A minibinder against a fish cystatin domain protein

The target is a cystatin domain-containing protein from Percomorphaceae, and the sequence shown may be one domain of it.

Target sequence: MMAVMRRTLLAVLLGILEASSLAVQGHQGRHVHMIPGAPSNVSLNDRRLHQVVLTTAYTYNNQSNDAFLFRPSSVHRAQRQIVKGLRYIIDLDVSRTVCRKRVPIPDLSQCEFQPEGRLHQTFRCHTEVWFIPWTNQTTMQVFYCKDTESDVYSHK

Starting binder: MLVFEKDNVELTEELVEKLRRLFERFGMKLYREPGDELQIVGKSLTKDPDKEIIVLVDVRDDGRLVARVKGNENSPHVQRLFQEIIEVIEAA

Predicted starting complex, target first:
């Protein structure tokens, strides 16, 4: 009696789950809904995202005592949130370049990365940047980095 | 926050201009980085923080256009704004 009841119960539960899956598939294509202001993914080609990412590298270099400039090497994740402006939430790498910090340069994005070897270094960074398009103001609210070769954070 | 999403919609100059005129009729201004094909922002012109409205329209990597309206979502004004945004995007 107990074994038969357990098998019957499992079959009913599986049937309910399958019906729920089919109902969800019927809403492909577009949605209209009301949600909280949760962050959502940003295209990695977004022009403002590129500016925020570059600003993060300038902030790192201003805090660093390194002999060389760092610049963005990859963006792993980017989200945006509406909060009386736009809040960008970004996980990225910054990597050491061949450009010396004391030498004036025209454009950080033109600096080539150090080749693989003892001078090559990458930090994994998290930043949260508040940008207000109608005032053109940018505020770095959260910024920290850690060395990808160790657990030591290098945020200064 | 009110959200509308539609697959395979590009943020063309024509669509941006239609949205700009729509925003102006609703007492809003459109903000866009020059040449940006992926994002626009609308902001209400009122200085009253209780009546602030923010619109974000962006295109995701999968080609989906997403329009978001935040602020006074239950008001008739914002409900009409949202409906007209949908109509403009659907006609594109």
């Amino acid at each position: 009696m107990m074994a038969v009841m357990r098998r019957t119960l499992l079959a009913v539960l599986l049937g309910i789950l399958e019906a729920s899956s089919l109902a969800v598939q019927g809403h492909q294509g577009r949605h209209v809904h009301m949600i909280p202001g949760a962050p959502s993914n940003v295209s990695l080609n977004d022009r403002r995202l590129h500016q925020v990412v570059l600003t993060t590298a300038y902030t790192y270099n201003n805090q660093s005592n390194d002999a060389f400039l760092f610049r963005p090497s990859s963006v792993h994740r980017a989200q945006r949130q509406i909060v009386k402006g736009l809040r960008y939430i970004i996980d990225l790498d910054v990597s050491r370049t061949v450009c010396r910090k004391r030498v004036p340069i025209p454009d950080l994005s033109q600096c080539e990365f150090q080749p693989e070897g003892r001078l090559h270094q990458t930090f994994r960074c998290h930043t949260e940047v508040w940008f207000i398009p109608w005032t053109n103001q940018t505020t770095m609210q959260v910024f920290y980095c850690k060395d990808t070769e160790s657990d030591v954070y290098s945020h200064k | 926050m009110l959200v509308f999403e539609k697959d395979n919609v590009e943020l063309t100059e024509e669509l941006v201009e239609k949205l700009r005129r729509l925003f102006e009729r609703f007492g809003m201004k459109l903000y866009r980085e020059p040449g940006d094909e992926l994002q626009i922002v609308g902001k209400s012109l009122t200085k009253d923080p209780d009546k602030e409205i923010i619109v974000l329209v962006d295109v995701r990597d999968d080609g989906r256009l997403v329009a978001r309206v935040k602020g006074n979502e239950n008001s008739p004004h914002v409900q009409r704004l949202f409906q007209e945004i949908i109509e403009v995007i659907e006609a594109a």

Every effect on binding described here, like every structure, comes out of a computational model and not out of a laboratory experiment.

Our baseline is the starting binder, and the first mutant carries one replacement, E90->D. If it is made, the binder is predicted to bind the target about equally well, so the baseline stays. E90 sits on the binder's second helix, where it forms a salt bridge with the target's R30. D90 forms the same salt bridge, and the binder's K6 now touches R30 too. Presumably the retained negative charge is what matters here.

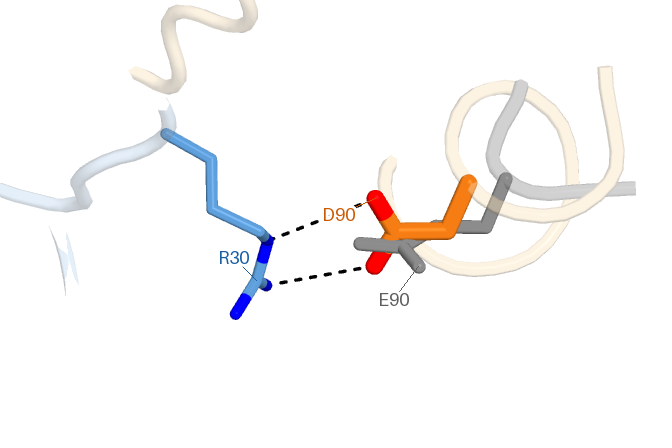
E90->D on the binder, with the old side chain in gray, the new one in orange and the target's R30 in blue. Here and below, any dashes link polar atoms that lie close in one sampled model; only those that persist from model to model count as bonds in the text.

Next comes Y31->H. The binding call, as predicted, is weakened relative to the baseline, which we keep. Y31 lies on the binder's second strand, with its ring against P133 and W134 of the target. With histidine there, the model doesn't settle on a placement for the binder, so we can't read off new contacts. A likely reason is that histidine's smaller, more polar ring covers those two residues less well.

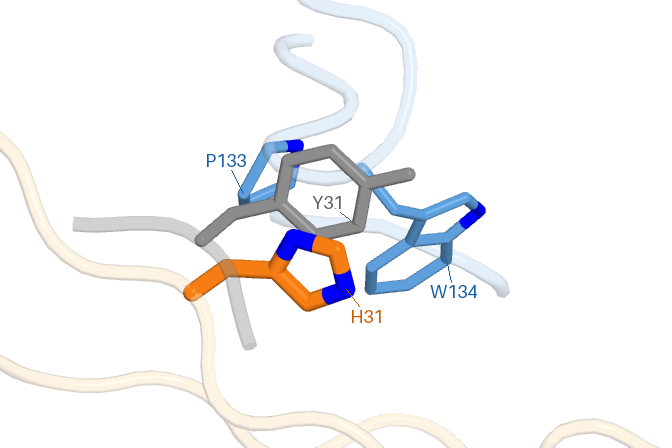
Y31->H on the binder, beside the target's P133 and W134.

The next mutant is E5->K. According to the prediction, it binds the target worse than the baseline, and the replacement is dropped. E5 is on the binder's first strand, only just within reach of the target's R30 and H31. The mutant's pose is uncertain, so the old contacts are our only guide. Lysine would bring a positive charge towards R30, which is itself positive, and that repulsion may be the problem.

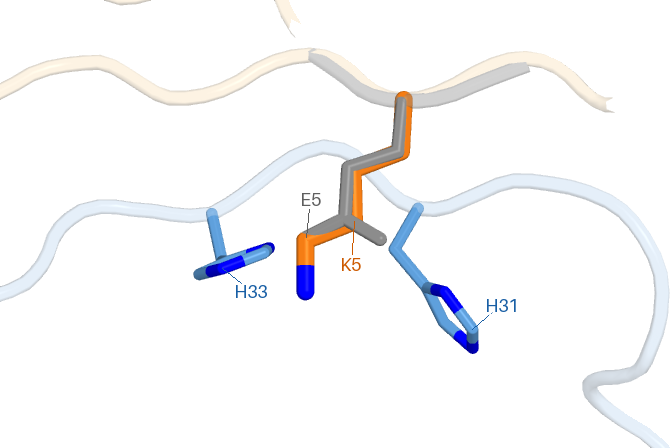
E5->K laid onto the earlier design's pose, with the target's H31 and H33.

Now two replacements together, E33->H + I54->V. Owing to the pair, the complex is predicted to weaken, and the baseline is unchanged. E33, in a binder loop, has a salt bridge with the target's R48. I54, on the fourth strand, lies against I82, K84 and W134. The model gives no dependable position for the mutant. Losing a negative charge beside R48 is a plausible cost, but valine is also smaller than isoleucine, and nothing here separates the two.

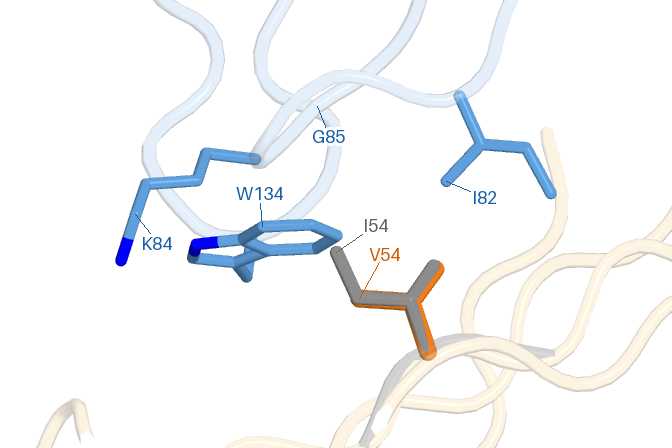
I54->V laid onto the earlier design's pose, with the target's I82, K84, G85 and W134.

Another pair: L38->K + E52->R. All told, this mutant is predicted to bind the target far more weakly, and we stay with the baseline. Both residues are in binder loops. L38 rests on the target's N45, while E52 forms a salt bridge with K84. Again the modelled pose can't be trusted. Arginine at 52 would set positive against positive where there was an attraction, which may account for much of the loss, though the share due to L38->K is unknown.

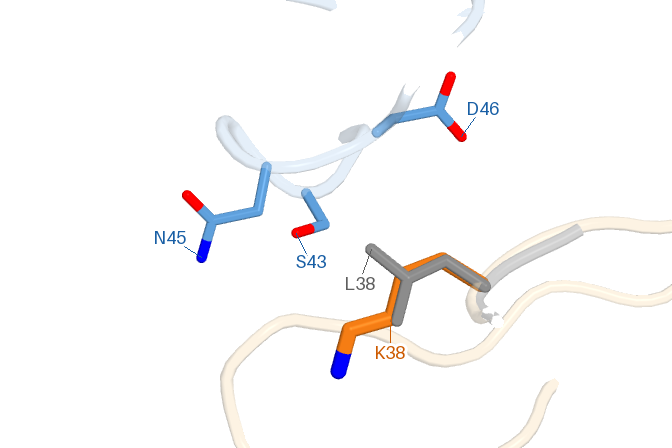
L38->K laid onto the earlier design's pose, with the target's S43, N45 and D46.

We turn to the strands, with L56->I + K70->L. If both are made, the binder is predicted to bind worse, so neither is carried forward. L56, on the fourth strand, packs among the target's R80, I82 and L86. K70, on the fifth, lies along I82 and its side chain hydrogen-bonds to that residue's backbone. Leucine can't make that hydrogen bond, which may contribute. The new pose is unclear, and the pair can't be untangled from this result.

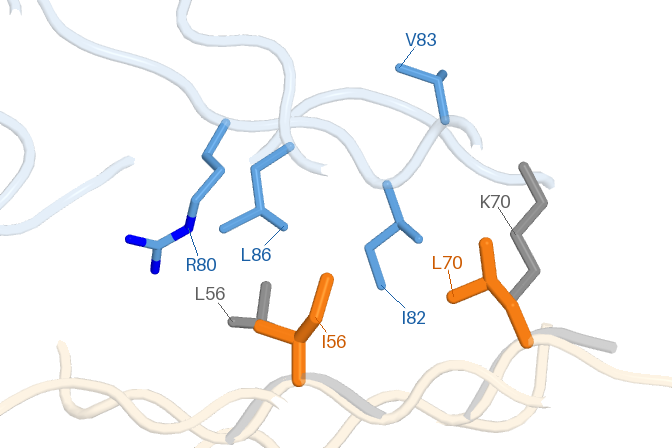
L56->I and K70->L laid onto the earlier design's pose, with the target's R80, I82, V83 and L86.

A single replacement follows, K43->I. The binding call is predicted to be strongly weakened relative to the baseline, which remains in place. K43 is on the binder's third strand, and its side chain lies over the target's W134. With isoleucine, no reliable arrangement emerges. Isoleucine is greasy, with neither a charge nor an aromatic ring to offer the tryptophan, and that may be why it fares so badly.

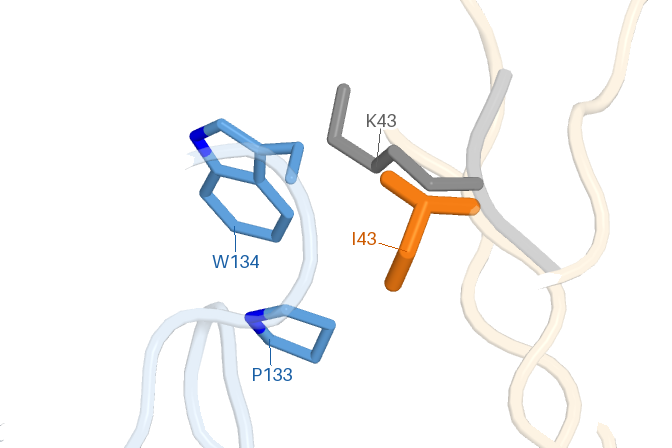
K43->I on the binder, beside the target's P133 and W134.

The next mutant combines Q39->K + D58->N. According to the prediction, it binds far worse than the baseline, and we set it aside. Both residues face the target's R80 from neighboring stretches of the binder: Q39 hydrogen-bonds to R80 and Y88, and D58 forms a salt bridge with R80. The mutant's placement is too uncertain to describe. But one replacement adds a positive charge near an arginine and the other removes a negative one, so both probably push the same way.

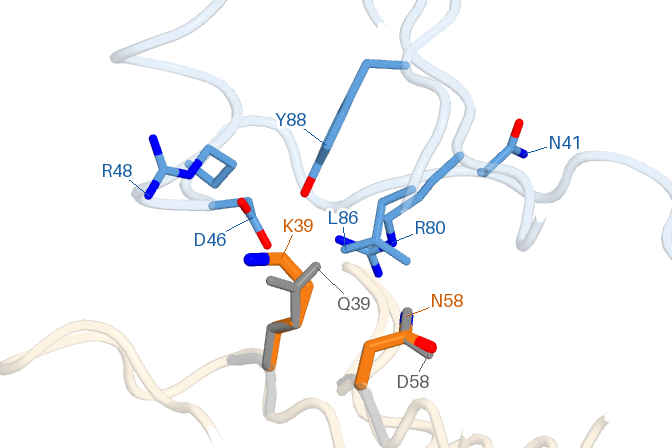
Q39->K and D58->N laid onto the earlier design's pose, with the target's N41, D46, R48, R80, L86 and Y88.

We return to two familiar positions with E5->L + Y31->L. Owing to these replacements, the complex is predicted to weaken greatly, and the baseline stands. Before the change, E5 sits at the edge of R30 and H31, and Y31 covers P133 and W134. The model finds no convincing pose with the leucines. They take away a negative charge near R30 and an aromatic ring near W134, and either loss could matter.

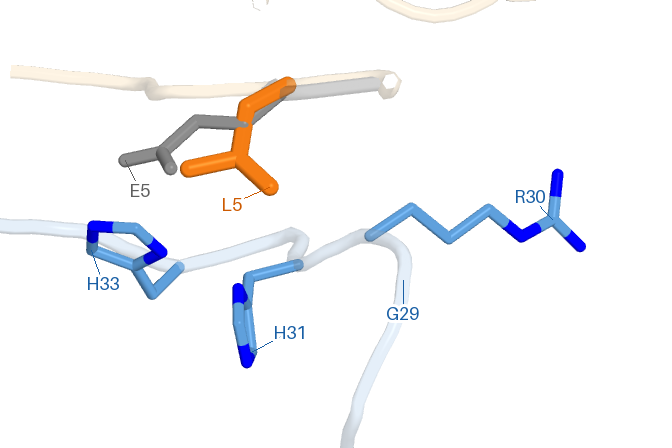
E5->L laid onto the earlier design's pose, with the target's G29, R30, H31 and H33.

Back to position 43, now with K43->H. All told, this mutant is predicted to bind the target far more strongly, and it becomes the new baseline. H43 still lies against W134, as the lysine did. Elsewhere, the binder's D36 gains contact with R47 and E90 with R30, while Q39 loses its packing on R80 and R68 comes near R80, like charge to like. An aromatic ring may suit tryptophan better than a flexible lysine does, though the contact list alone hardly explains so large a gain.

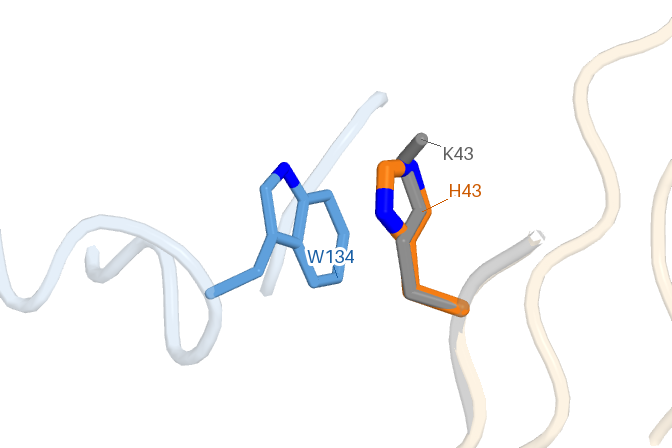
K43->H on the new pose with the old binder laid over it, beside the target's W134.

On this new baseline we try E52->R + E90->K. If both are made, the binder is predicted to bind the target far worse, so the baseline holds. E52 pairs with the target's K84, and E90 with R30. No trustworthy pose comes back. Each replacement turns an attraction between opposite charges into a probable repulsion, and the pair doesn't tell us which costs more.

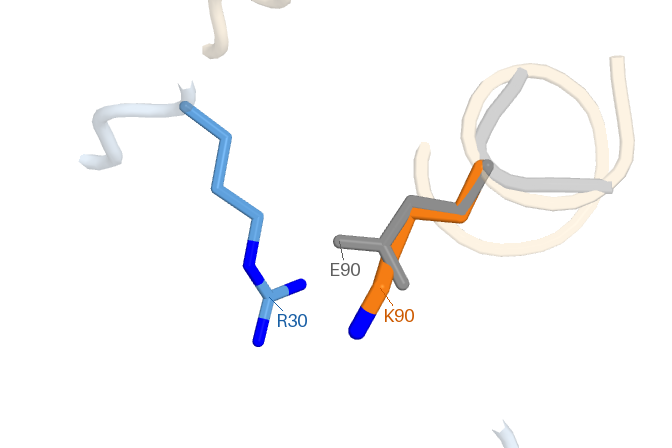
E90->K laid onto the earlier design's pose, with the target's R30.

The next pair is L38->Y + R60->Q. The predicted binding call is improved relative to the baseline, and both replacements are carried forward. L38 touches only N45, but Y38 reaches S43, N45 and D46 and hydrogen-bonds to N45. R60, on the fourth strand, is barely in contact with S40, whereas the side chain of Q60 hydrogen-bonds to the backbone of N41. The first strand loosens a little, with F4 and D7 losing contacts. Tyrosine's larger, partly polar side chain seems to fit this polar patch, but the credit belongs to the pair.

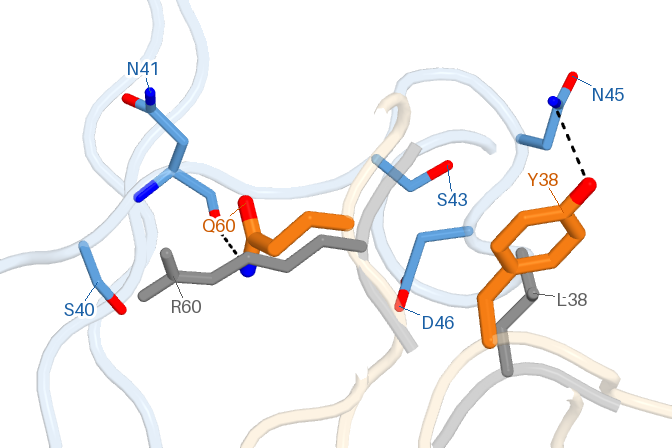
L38->Y and R60->Q on the binder, with the target's S40, N41, S43, N45 and D46.

Now D61->S, in a binder loop. According to the prediction, this mutant binds worse than the baseline, which we retain. D61 hydrogen-bonds to the target's S43 and, through its side chain, to the backbone of L44. S61 holds no lasting contact with the target, and the hydrogen bond from the backbone of the binder's P34 to R47 goes too. Serine is shorter than aspartate, so it may simply fail to reach.

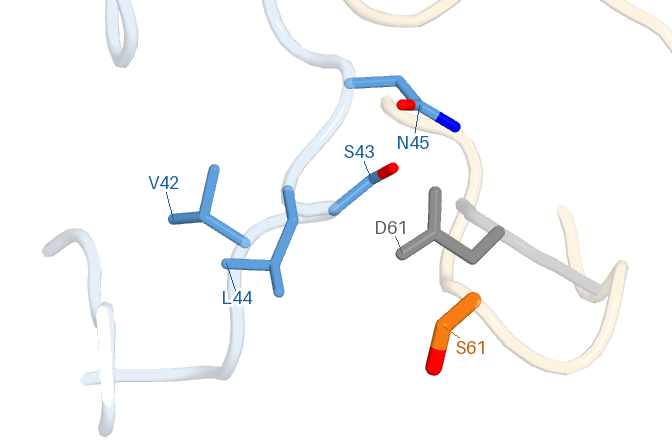
D61->S on the binder, with the target's V42, S43, L44 and N45.

The next mutant is Y38->N + I54->T. Owing to the pair, the complex is predicted to weaken, and the baseline stays. N38 loses the tyrosine's contacts with S43, N45 and D46. T54 keeps I82 and W134 but lets go of K84. Nearby, E33 comes away from R47, and Q39 from R80 and Y88, while F4 gains R30. Asparagine's smaller size probably explains the gap at 38, but the two effects can't be separated.

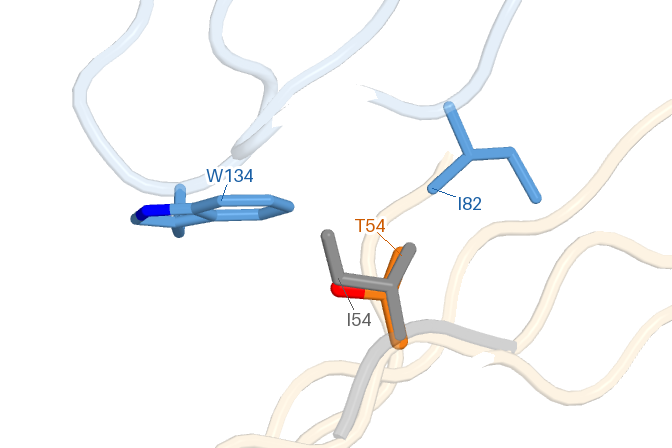
I54->T on the new pose with the old binder laid over it, beside the target's I82 and W134.

Next, E33->D + Q39->P. All told, this mutant is predicted to bind the target more weakly, and it isn't kept. D33 holds the salt bridge with R48 but no longer reaches R47. P39 still touches R80 but has lost the hydrogen bonds to R80 and Y88, as expected of a side chain with no polar group. F4 and D7 regain contacts on the first strand, evidently without making up the difference. The shares of the two replacements stay unknown.

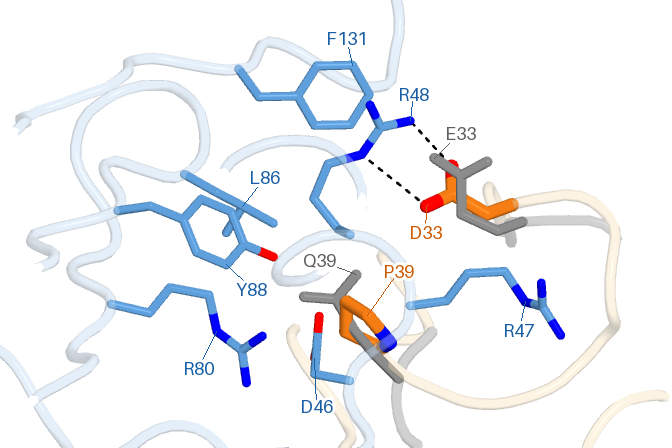
Q39->P and E33->D on the binder, with the target's D46, R47, R48, R80, L86, Y88 and F131.

Position 39 again, this time Q39->T alone. If it is made, the binder is predicted to bind the target better, and this mutant becomes the baseline. T39 keeps its hydrogen bond and its packing on R80, and trades the hydrogen bond to Y88 for one to D46. F4 now packs on R30, D7 on G29, and E90 has its salt bridge with R30. A small, uncharged side chain that can still hydrogen-bond seems to suit this spot.

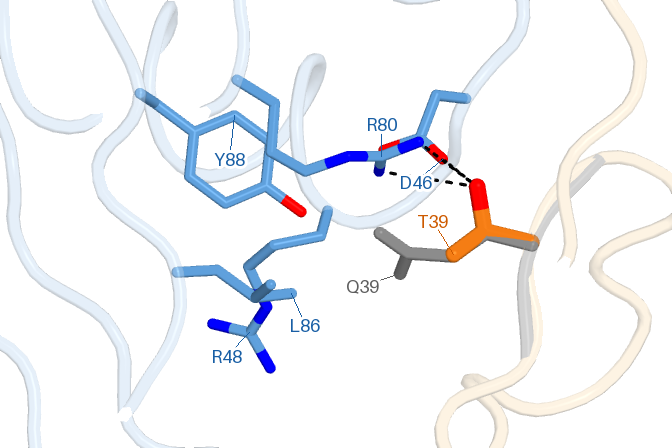
Q39->T on the binder, with the target's D46, R48, R80, L86 and Y88.

The next mutant is H43->K + Q60->E. The binding call is predicted to be strongly weakened relative to the baseline, so both are dropped. K43 still lies on W134, but E60 loses the hydrogen bond to the backbone of N41. M1, D7 and R68 each lose a contact as well. The loss of the histidine's aromatic ring may be part of it, in keeping with the earlier gain from K43->H, but Q60->E came along and its share is open.

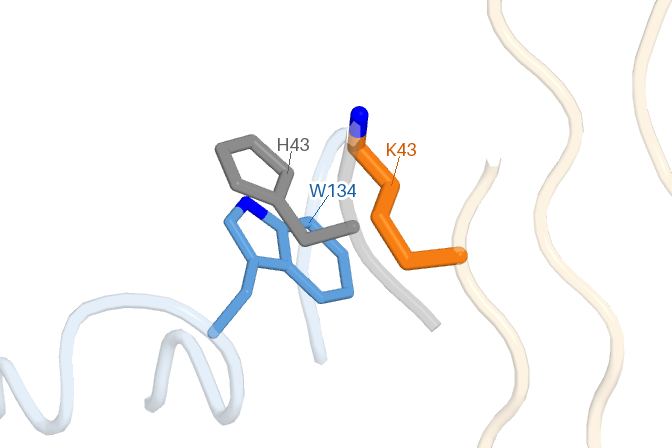
H43->K on the binder, beside the target's W134.

Then K70->L + F82->Y. According to the prediction, this mutant binds about as well as the baseline, which is left as it was. L70 still packs on I82 but gives up the hydrogen bond to its backbone. Y82, on the second helix, leaves V32 and takes up H31, with a new hydrogen bond. On the first strand, M1 loses I35 and G37 while V3 gains V32 and M34. These gains and losses may roughly cancel.

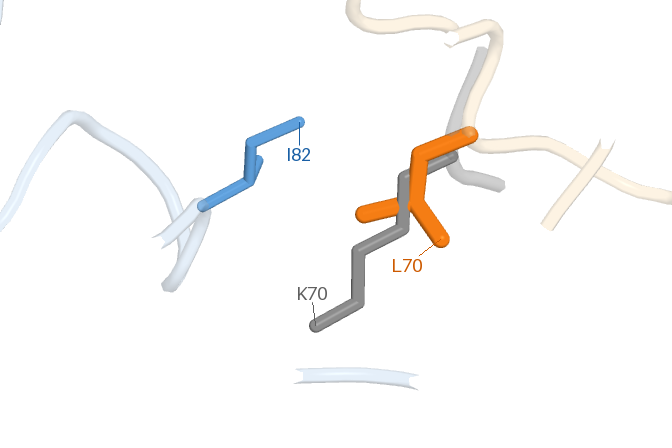
K70->L on the binder, beside the target's I82.

So the best design is the one with Q39->T, which also carries K43->H, L38->Y and R60->Q. It is predicted to bind far better than the starting binder.

Final binder: MLVFEKDNVELTEELVEKLRRLFERFGMKLYREPGDEYTIVGHSLTKDPDKEIIVLVDVQDDGRLVARVKGNENSPHVQRLFQEIIEVIEAA

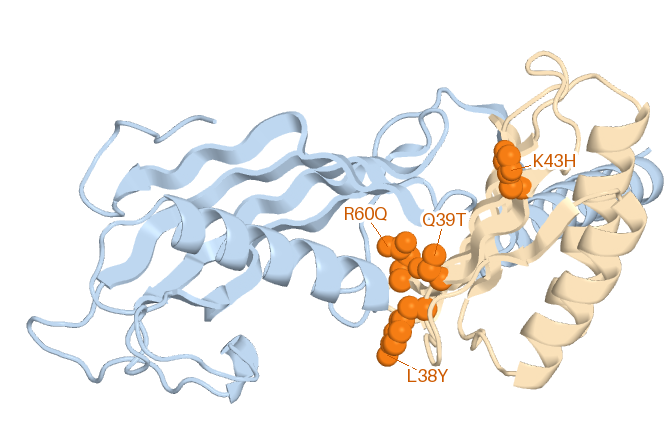
The whole final complex, with the target in pale blue, the binder in pale orange, and the side chains that differ from the start as orange spheres.

What does this target want from a binder, as far as the predictions go? Around W134 they favor aromatic rings: tyrosine at 31, where histidine falls short, and histidine at 43, where isoleucine does badly and lysine looks second best. Around the target's positive residues they favor negative charge. At 90, glutamate and aspartate serve equally well opposite R30. Glutamate at 52 faces K84, and arginine there appears only in pairs that fare very badly. Glutamate at 5 is preferred to lysine, and aspartate at 58 looks worth keeping beside R80, though it was changed only together with Q39.

Facing the polar stretch from N41 to D46, the predictions favor aspartate at 61 over serine. They also favor tyrosine at 38 with glutamine at 60, a pair never tested apart. At 39 they favor threonine, small and able to hydrogen-bond; lysine and proline fared poorly there, each alongside another change. Around I82, isoleucine at 54 and leucine at 56 are the safer choices, with the doubt that their replacements always came in pairs. Position 70 may be more forgiving, since leucine there, combined with tyrosine at 82, cost nothing overall. Above all, avoid placing positive charge against R30, R80 or K84, and avoid trading away the rings that cover W134.